# Designing a minibinder for a Desulfovibrionaceae phage tail assembly protein

Target, a phage tail assembly protein from Desulfovibrionaceae: MPQTKEIKSGIPQDDNVFTLSAPYTTPAGEELKEVRPKTRFTVRDMREVNRLTDRPEDYEIAGVAIMCGLPVEDLLDMDARDYMPLRDRFFDLVGAPKVVS

Starting binder: SYEEDFQRRKKLFFELIKEYGLDLGDDDLLVIESQLKVAFLKGDPVEEMKALAKRLVEERDARRQ

Here is the predicted structure of the unmutated complex.
């Protein structure tokens, strides 16, 4: 059975949902168990990231914040093992070639 | 600094692709700059920037049919 289906391991029935490795209590006291990032990153979204920061070194976390609908502070304290896949998704939405033939 | 390095690489990237004959409006430039910021943050930014340049040429060629 080829894995183009990766069925599932119980996580990606919906590629829009990232389940955190453990529950995470944000600085505001909310518990996060999953994040639902955007599936597309639009020109408007890119403009919003640029309004949050004009420093290229801060573009990553600001972009992940816009993608996830979370304040930057929630991402700063997130377990890095959960943050990195979200960052990779953001990189894929902005930097990945759209290979559609 | 990080920002100075990025601005220098951005300038060089746009100078390099200037000869590709791309028809880029303001929104195209915003998208490319965002993609450059992502490329600069990845672990091999030279390869990511090369891939971006290749994609821009491929998109141009596809538009010309």
């Amino acid at each position: 059975m080829p894995q183009t289906k990766e069925i599932k391991s119980g996580i990606p029935q919906d590629d829009n949902v990232f389940t955190l490795s453990a529950p995470y209590t944000t600085p505001a006291g909310e518990e996060l168990k999953e994040v639902r990032p955007k599936t597309r990153f639009t020109v408007r979204d890119m403009r919003e990231v640029n309004r949050l920061t004009d420093r290229p070194e801060d573009y990553e976390i600001a972009g992940v914040a816009i993608m996830c609908g979370l304040p930057v502070e929630d991402l700063l304290d997130m377990d890095a093992r959960d943050y990195m896949p979200l960052r990779d998704r953001f990189f894929d939405l902005v930097g990945a070639p759209k290979v559609v033939s | 600094s990080y920002e100075e390095d990025f601005q220098r690489r951005k300038k060089l990237f746009f100078e390099l692709i200037k000869e590709y004959g791309l028809d880029l409006g303001d929104d195209d430039l915003l998208v490319i700059e965002s993609q450059l910021k992502v490329a600069f943050l990845k672990g091999d930014p030279v390869e990511e920037m090369k891939a971006l340049a290749k994609r821009l040429v491929e998109e141009r060629d596809a538009r010309r049919q």

All structures and binding outcomes described here were predicted computationally, not measured.

## 1. F14→K, E33→Y, M49→I

Binder residues F14, E33 and M49, one in each helix, had no steady contact with the target. In this binder, the three substitutions boosted predicted binding, and the design became the incumbent, the best so far and the basis for further changes.

Only Y33 reached the target, grazing D54. Elsewhere, binder K10 gained a salt bridge to target E57, F13 met target P56, and D27 met target V43, while binder Y2 and E3 lost contact. The first helix may have settled more favorably, though no single substitution could be credited.

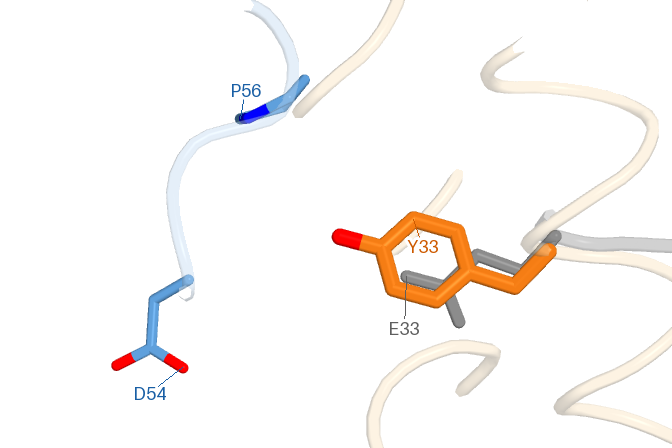
E33→Y near target D54 and P56, with the old side chain gray, the new one orange and target residues blue. The close-ups each come from a single predicted structure, whose polar contacts are dashed; the text follows the consensus of the predictions, so the two can differ.

## 2. F13→L, D27→W

Binder F13 rested on target P56, while D27 touched target V43 and formed a salt bridge with R47. With these substitutions, predicted affinity fell sharply, and no reliable pose emerged. Tryptophan may have been too bulky for a site that suited a small acid.

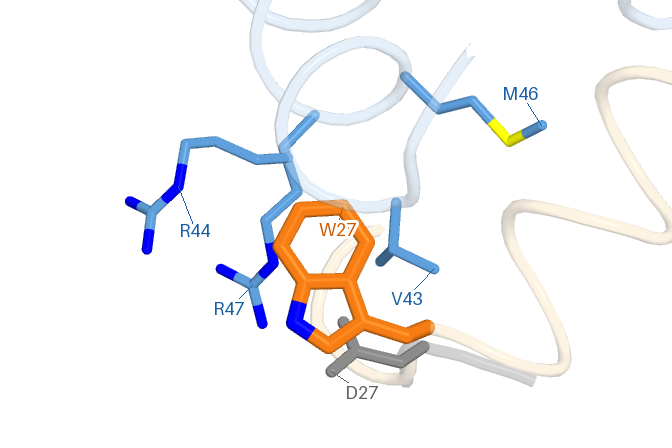
D27→W laid onto the incumbent's pose, with target V43, M46 and R47.

## 3. K10→L, Y33→R, K37→G

Binder K10 paired with target E57, Y33 grazed D54, and K37 hydrogen-bonded to N50 while lying against Y59. The computed verdict was severe impairment, with no dependable placement. Losing a salt bridge and putting flexible glycine into a helix were both plausible causes.

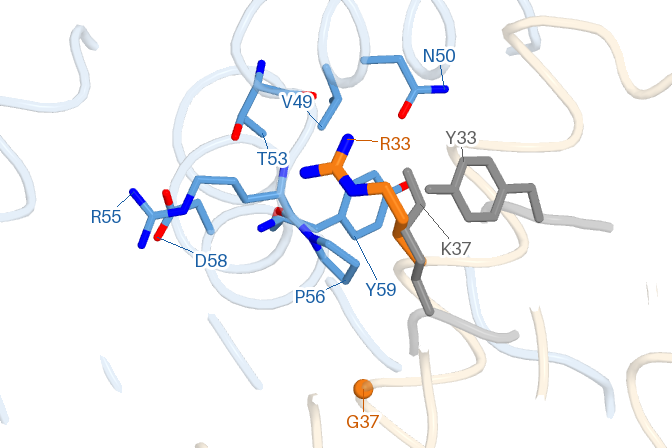
Y33→R and K37→G laid onto the incumbent's pose, near target N50, P56 and Y59.

## 4. Y33→W, V38→I, R55→P

Binder V38 nestled against target F91, V94 and G95, while Y33 and R55 only brushed target D54 and V99, respectively. These substitutions reduced predicted binding and left the pose uncertain. Proline may have disrupted the third helix, or the larger side chains may have fitted poorly.

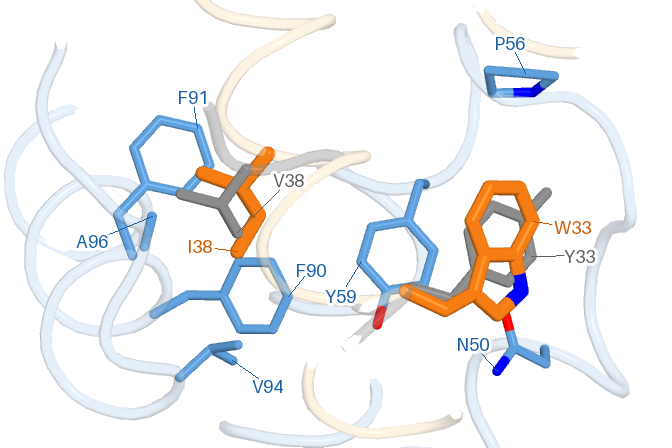
V38→I and Y33→W near target N50, Y59, F91 and V94.

## 5. K37→W

This design changed only binder K37, the partner of target N50 and Y59. Modelled affinity dropped steeply, and the complex could not be placed with confidence. A broad, rigid indole probably did not fit where a slender chain had lain.

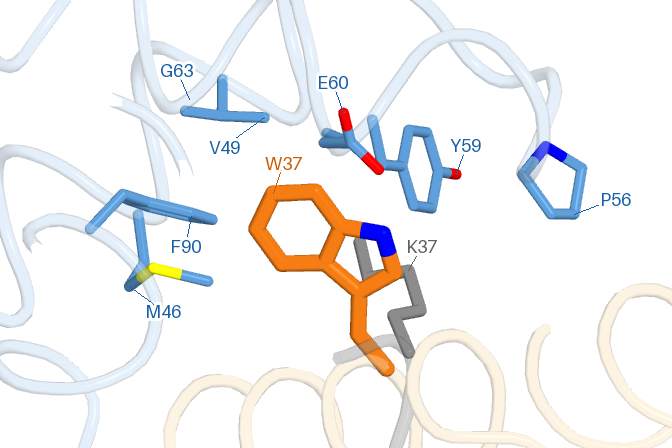
K37→W near target P56, Y59 and E60.

## 6. D27→R, S34→P, V38→P

Binder D27 paired with target R47, S34 touched M46 and hydrogen-bonded to Y59, and V38 sat against F91, V94 and G95. The prediction was major impairment, without a credible pose. Two prolines likely distorted the main binding helix, and the new arginine could have repelled target R47.

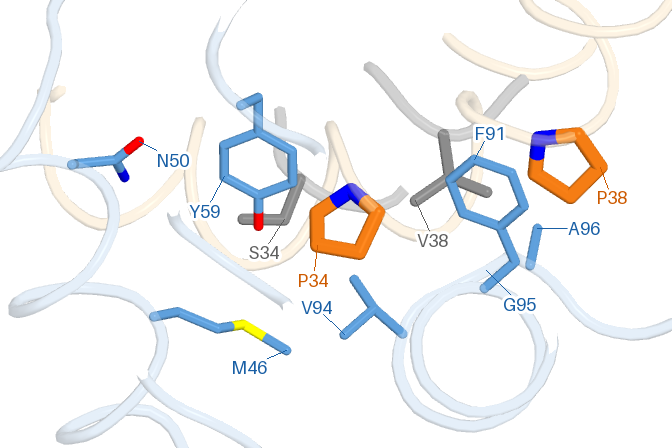
S34→P and V38→P laid onto the incumbent's pose, near target M46, Y59, F91 and V94.

## 7. D27→E

Binder D27, in contact with target V43 and R47, was lengthened by one methylene. The substitution improved predicted binding, and this design became the incumbent.

E27 kept the V43 contact but lost the salt bridge, while binder K14 gained a contact with target P56. These changes did not clearly explain the gain, but the salt bridge was evidently dispensable.

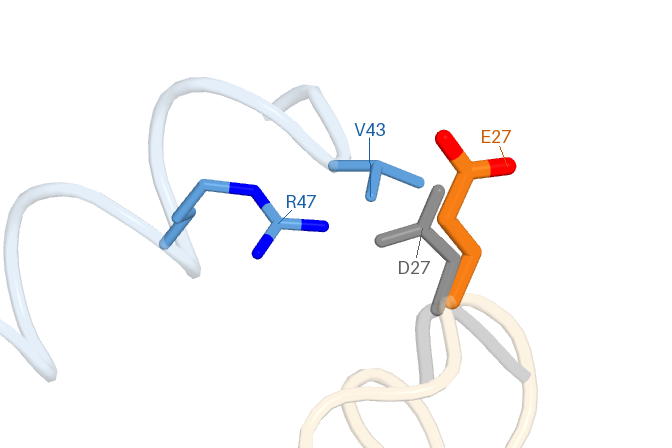
D27→E beside target V43 and R47.

## 8. S34→R, L41→A, K42→R

Binder S34 met target M46 and Y59, L41 lay against E57, Y59, E60 and F91, and K42 touched F91. Expected affinity fell greatly, and no trustworthy pose remained. Arginine probably crowded the serine's site, while alanine would have covered much less surface than leucine.

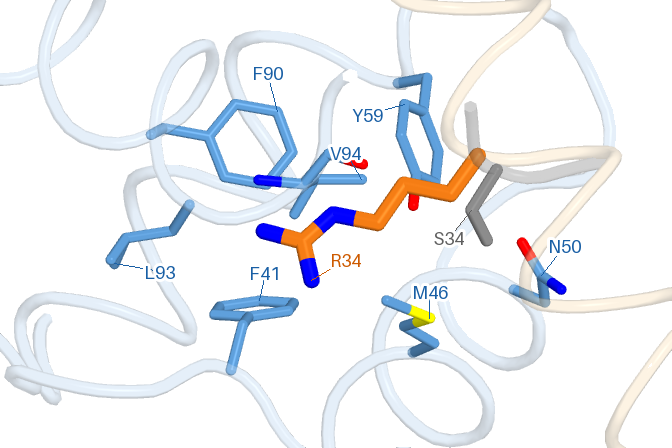
S34→R laid onto the incumbent's pose, among target M46, N50, Y59 and F90.

## 9. L30→T, S34→K, V38→L

Along the binder's second helix, L30 covered target M46, R47 and N50, S34 bonded to Y59, and V38 met F91, V94 and G95. The modelled result was severe impairment, with an unresolved binding mode. Reduced hydrophobic cover at 30 or crowding at 34 and 38 could have been responsible.

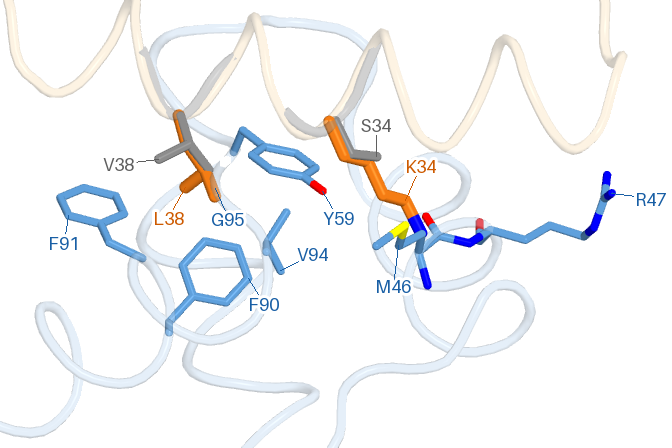
V38→L and S34→K laid onto the incumbent's pose, near target M46, Y59, F91 and V94.

## 10. F13→H, K37→R, V38→L

Binder F13 touched target P56, K37 contacted N50, P56 and Y59, and V38 occupied the patch around V94. The substitutions strongly reduced predicted binding and gave no reliable pose. Although arginine kept the charge, it and leucine both added bulk to a surface that may have had little room.

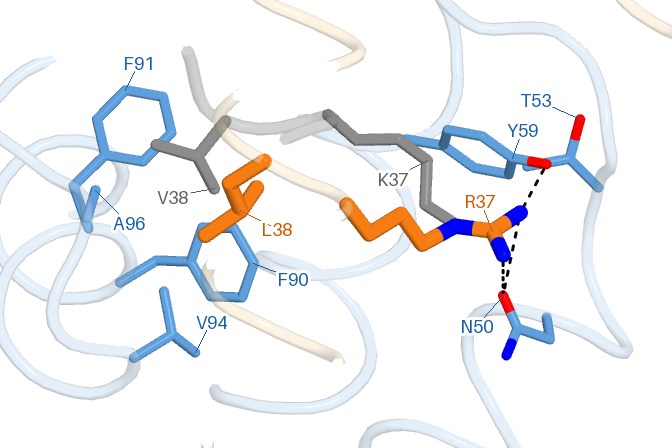
K37→R and V38→L near target N50, Y59, F91 and V94.

## 11. E27→F

Binder E27 rested against target V43. With phenylalanine there, computed affinity fell sharply and the placement became uncertain. Together with the tryptophan design, this suggested that the site beside target R47 preferred an acid to an aromatic ring, despite the nearby valine.

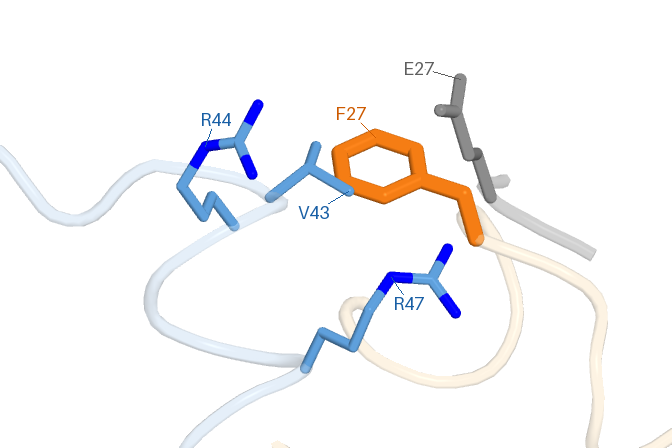
E27→F laid onto the incumbent's pose, with target V43, R44 and R47.

## 12. L30→Y, Y33→F, V38→L

Binder L30 lay across target M46, R47 and N50, Y33 skimmed N50, and V38 adjoined F91, V94 and G95. The predicted verdict was heavy impairment, with no convincing pose. Enlarging two well-packed residues seemed a likelier cause than removing a peripheral hydroxyl.

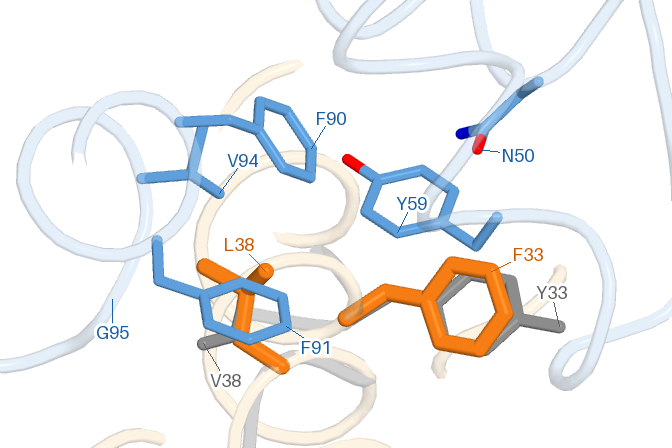
V38→L and Y33→F laid onto the incumbent's pose, near target N50, F91 and V94.

## 13. Y33→R, V38→L

Binder Y33 made only light contact with target N50, whereas V38 sat firmly against F91, V94 and G95. This pair greatly reduced modelled binding and left no dependable pose. Every design carrying L38 had fared badly, suggesting a poor fit, although that substitution was never tested alone.

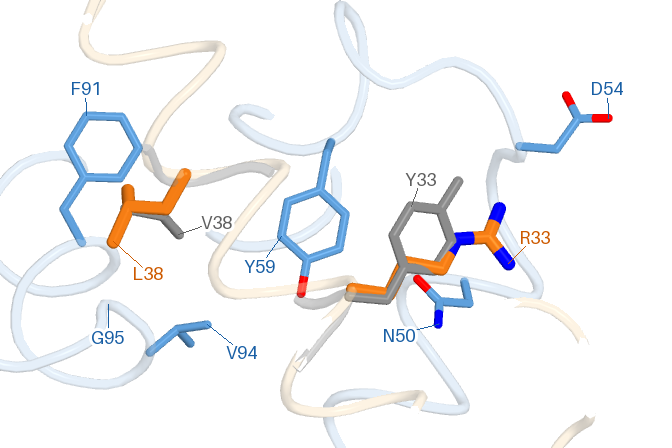
V38→L and Y33→R laid onto the incumbent's pose, near target N50, D54, F91 and V94.

## 14. E27→D, K37→M

Binder E27 touched target V43, and K37 hydrogen-bonded to N50 while lying on P56 and Y59. Predicted affinity rose greatly, making this design the incumbent.

D27 restored the salt bridge to target R47, and M37 kept the P56 and Y59 contacts without the hydrogen bond. Binder R55 gained a hydrogen bond to the backbone of target P97, and K10 reached P56, while the contacts of F13 with P56 and L41 with E57 lapsed.

This sequence differed from design 1 only by K37→M, so methionine accounted for the advance over that design. It probably offered lysine's slender shape without the cost of partly burying a charge.

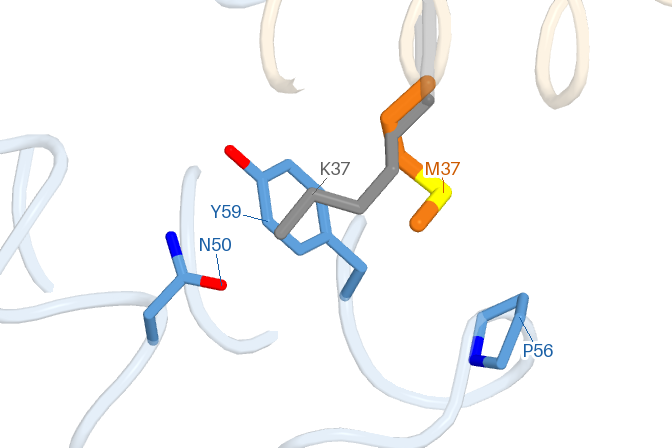
K37→M beside target N50, P56 and Y59.

## 15. F6→Y, K14→E, V31→L

Binder F6, K14 and V31 touched target E57, P56 and M46, respectively. The computed verdict was severe impairment.

Y6 and E14 only grazed the target. L31 still met target M46, but binder S34 no longer did. The larger leucine may have disturbed that packing, and the new acid may have been unwelcome near target E57.

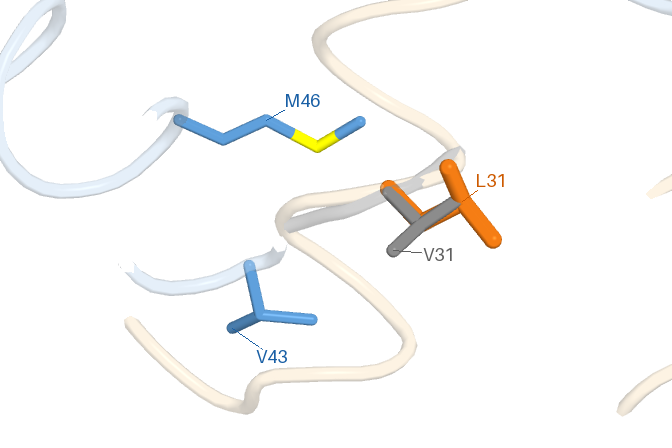
V31→L beside target V43 and M46.

## 16. K14→N, V38→A, R55→A

Binder K14 touched target P56, V38 met F91, V94 and G95, and R55 bonded to the P97 backbone and lay against V99. The substitutions markedly reduced predicted binding, leaving no credible pose. All three shortened contacting side chains, probably removing too much packing.

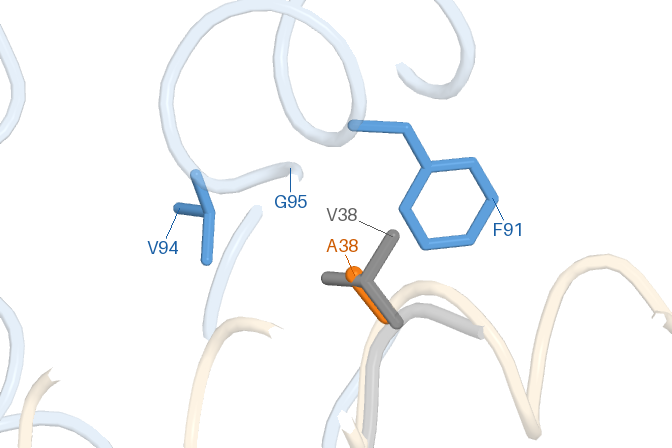
V38→A beside target F91, V94 and G95.

## 17. L24→A, G25→Y, M37→F

Binder loop residues L24 and G25 hydrogen-bonded through their backbones to target R47, and M37 lay on P56 and Y59. Modelled affinity dropped steeply, and the pose became unreliable. Phenylalanine may have fitted poorly at 37, as tryptophan apparently had, though the loop changes could also have contributed.

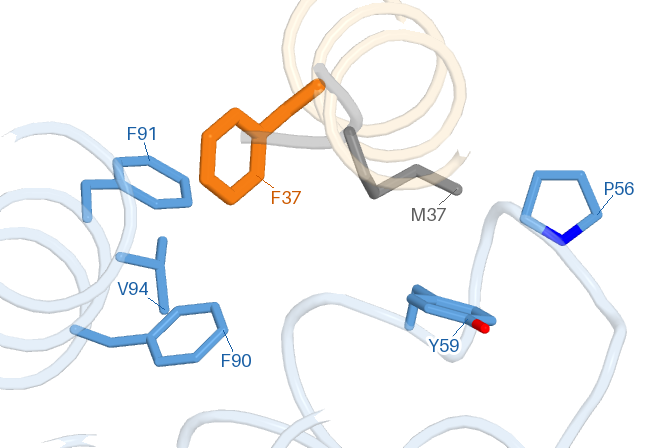
M37→F near target P56, Y59 and F91.

## 18. G25→E, L29→D, V46→H

Binder G25 made a backbone hydrogen bond to target R47, while binder L29 and V46 had no steady target contact. The prediction was improvement, and the design became the incumbent.

E25 preserved the backbone bond, and neither D29 nor H46 engaged the target. Contacts did not explain the gain, though added negative charge near target R47 may have helped.

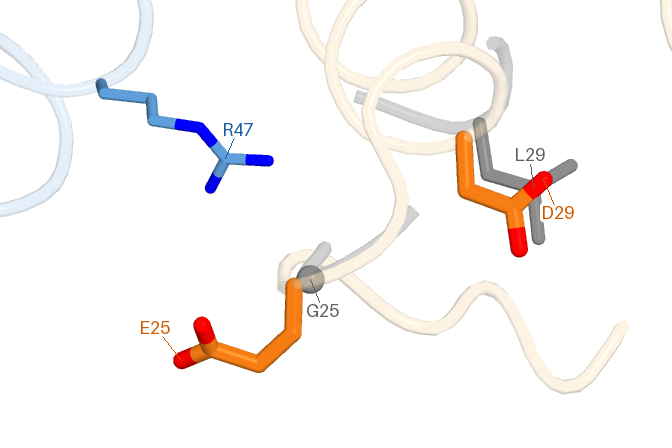
G25→E and L29→D with target R47.

## 19. K10→R, L30→I, L52→I

Binder K10 touched target P56 and paired with E57, L30 lay on M46 and R47, and L52 met A96. These substitutions reduced predicted binding.

R10 kept both interactions and I30 additionally reached target N50, but I52 only brushed A96. Binder Q35 and L56 gained contacts with target G95 and A96, respectively, while K14 lost P56. The contacts offered no clear explanation, although isoleucine's branching may have suited these helices less well.

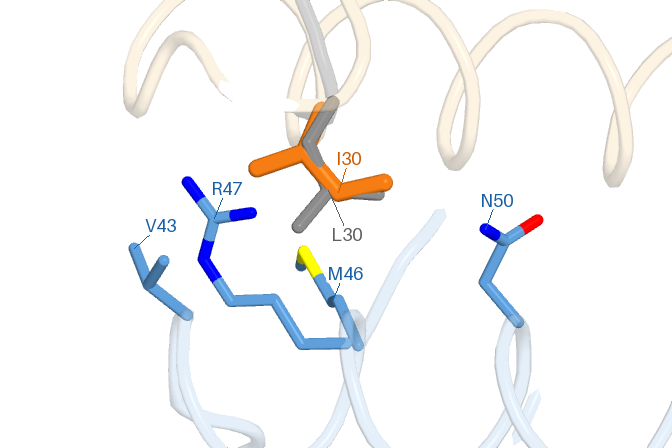
L30→I among target V43, M46, R47 and N50.

## What the target wants from a binder

Design 18 was the best overall, with a confidently modelled interface and far better predicted binding than the start. It carried F14→K, G25→E, L29→D, E33→Y, K37→M, V46→H and M49→I.

Final binder: SYEEDFQRRKKLFKELIKEYGLDLEDDDDLVIYSQLMVAFLKGDPHEEIKALAKRLVEERDARRQ

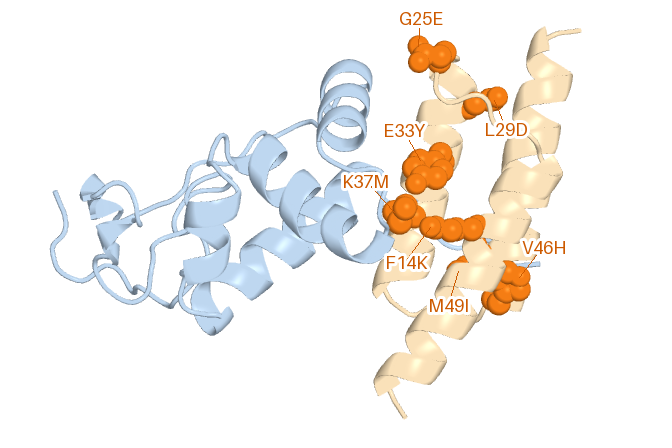
The final complex, with the target pale blue, the binder pale orange and side chains that differ from the start as orange spheres.

The predictions favored a closely fitted second helix. Binder L30 and V31 supplied aliphatic cover for target M46, and small, polar S34 bonded to Y59. Position 37 suited a slender, uncharged methionine against target P56 and Y59. Compact V38 fitted target F91, V94 and G95, with binder L41 extending the packing across Y59, E60 and F91.

At the edges, the models favored complementary charge: an acid at binder position 27, beside loop backbone bonds to target R47, and K10 opposite target E57. Binder L52 and R55 added contacts with target A96 and V99.

The predictions most directly disfavored tryptophan at 37 and phenylalanine at 27. Combined substitutions also cautioned against helical prolines, long side chains at 34, resizing V38 and trimming L41, although those effects were not isolated.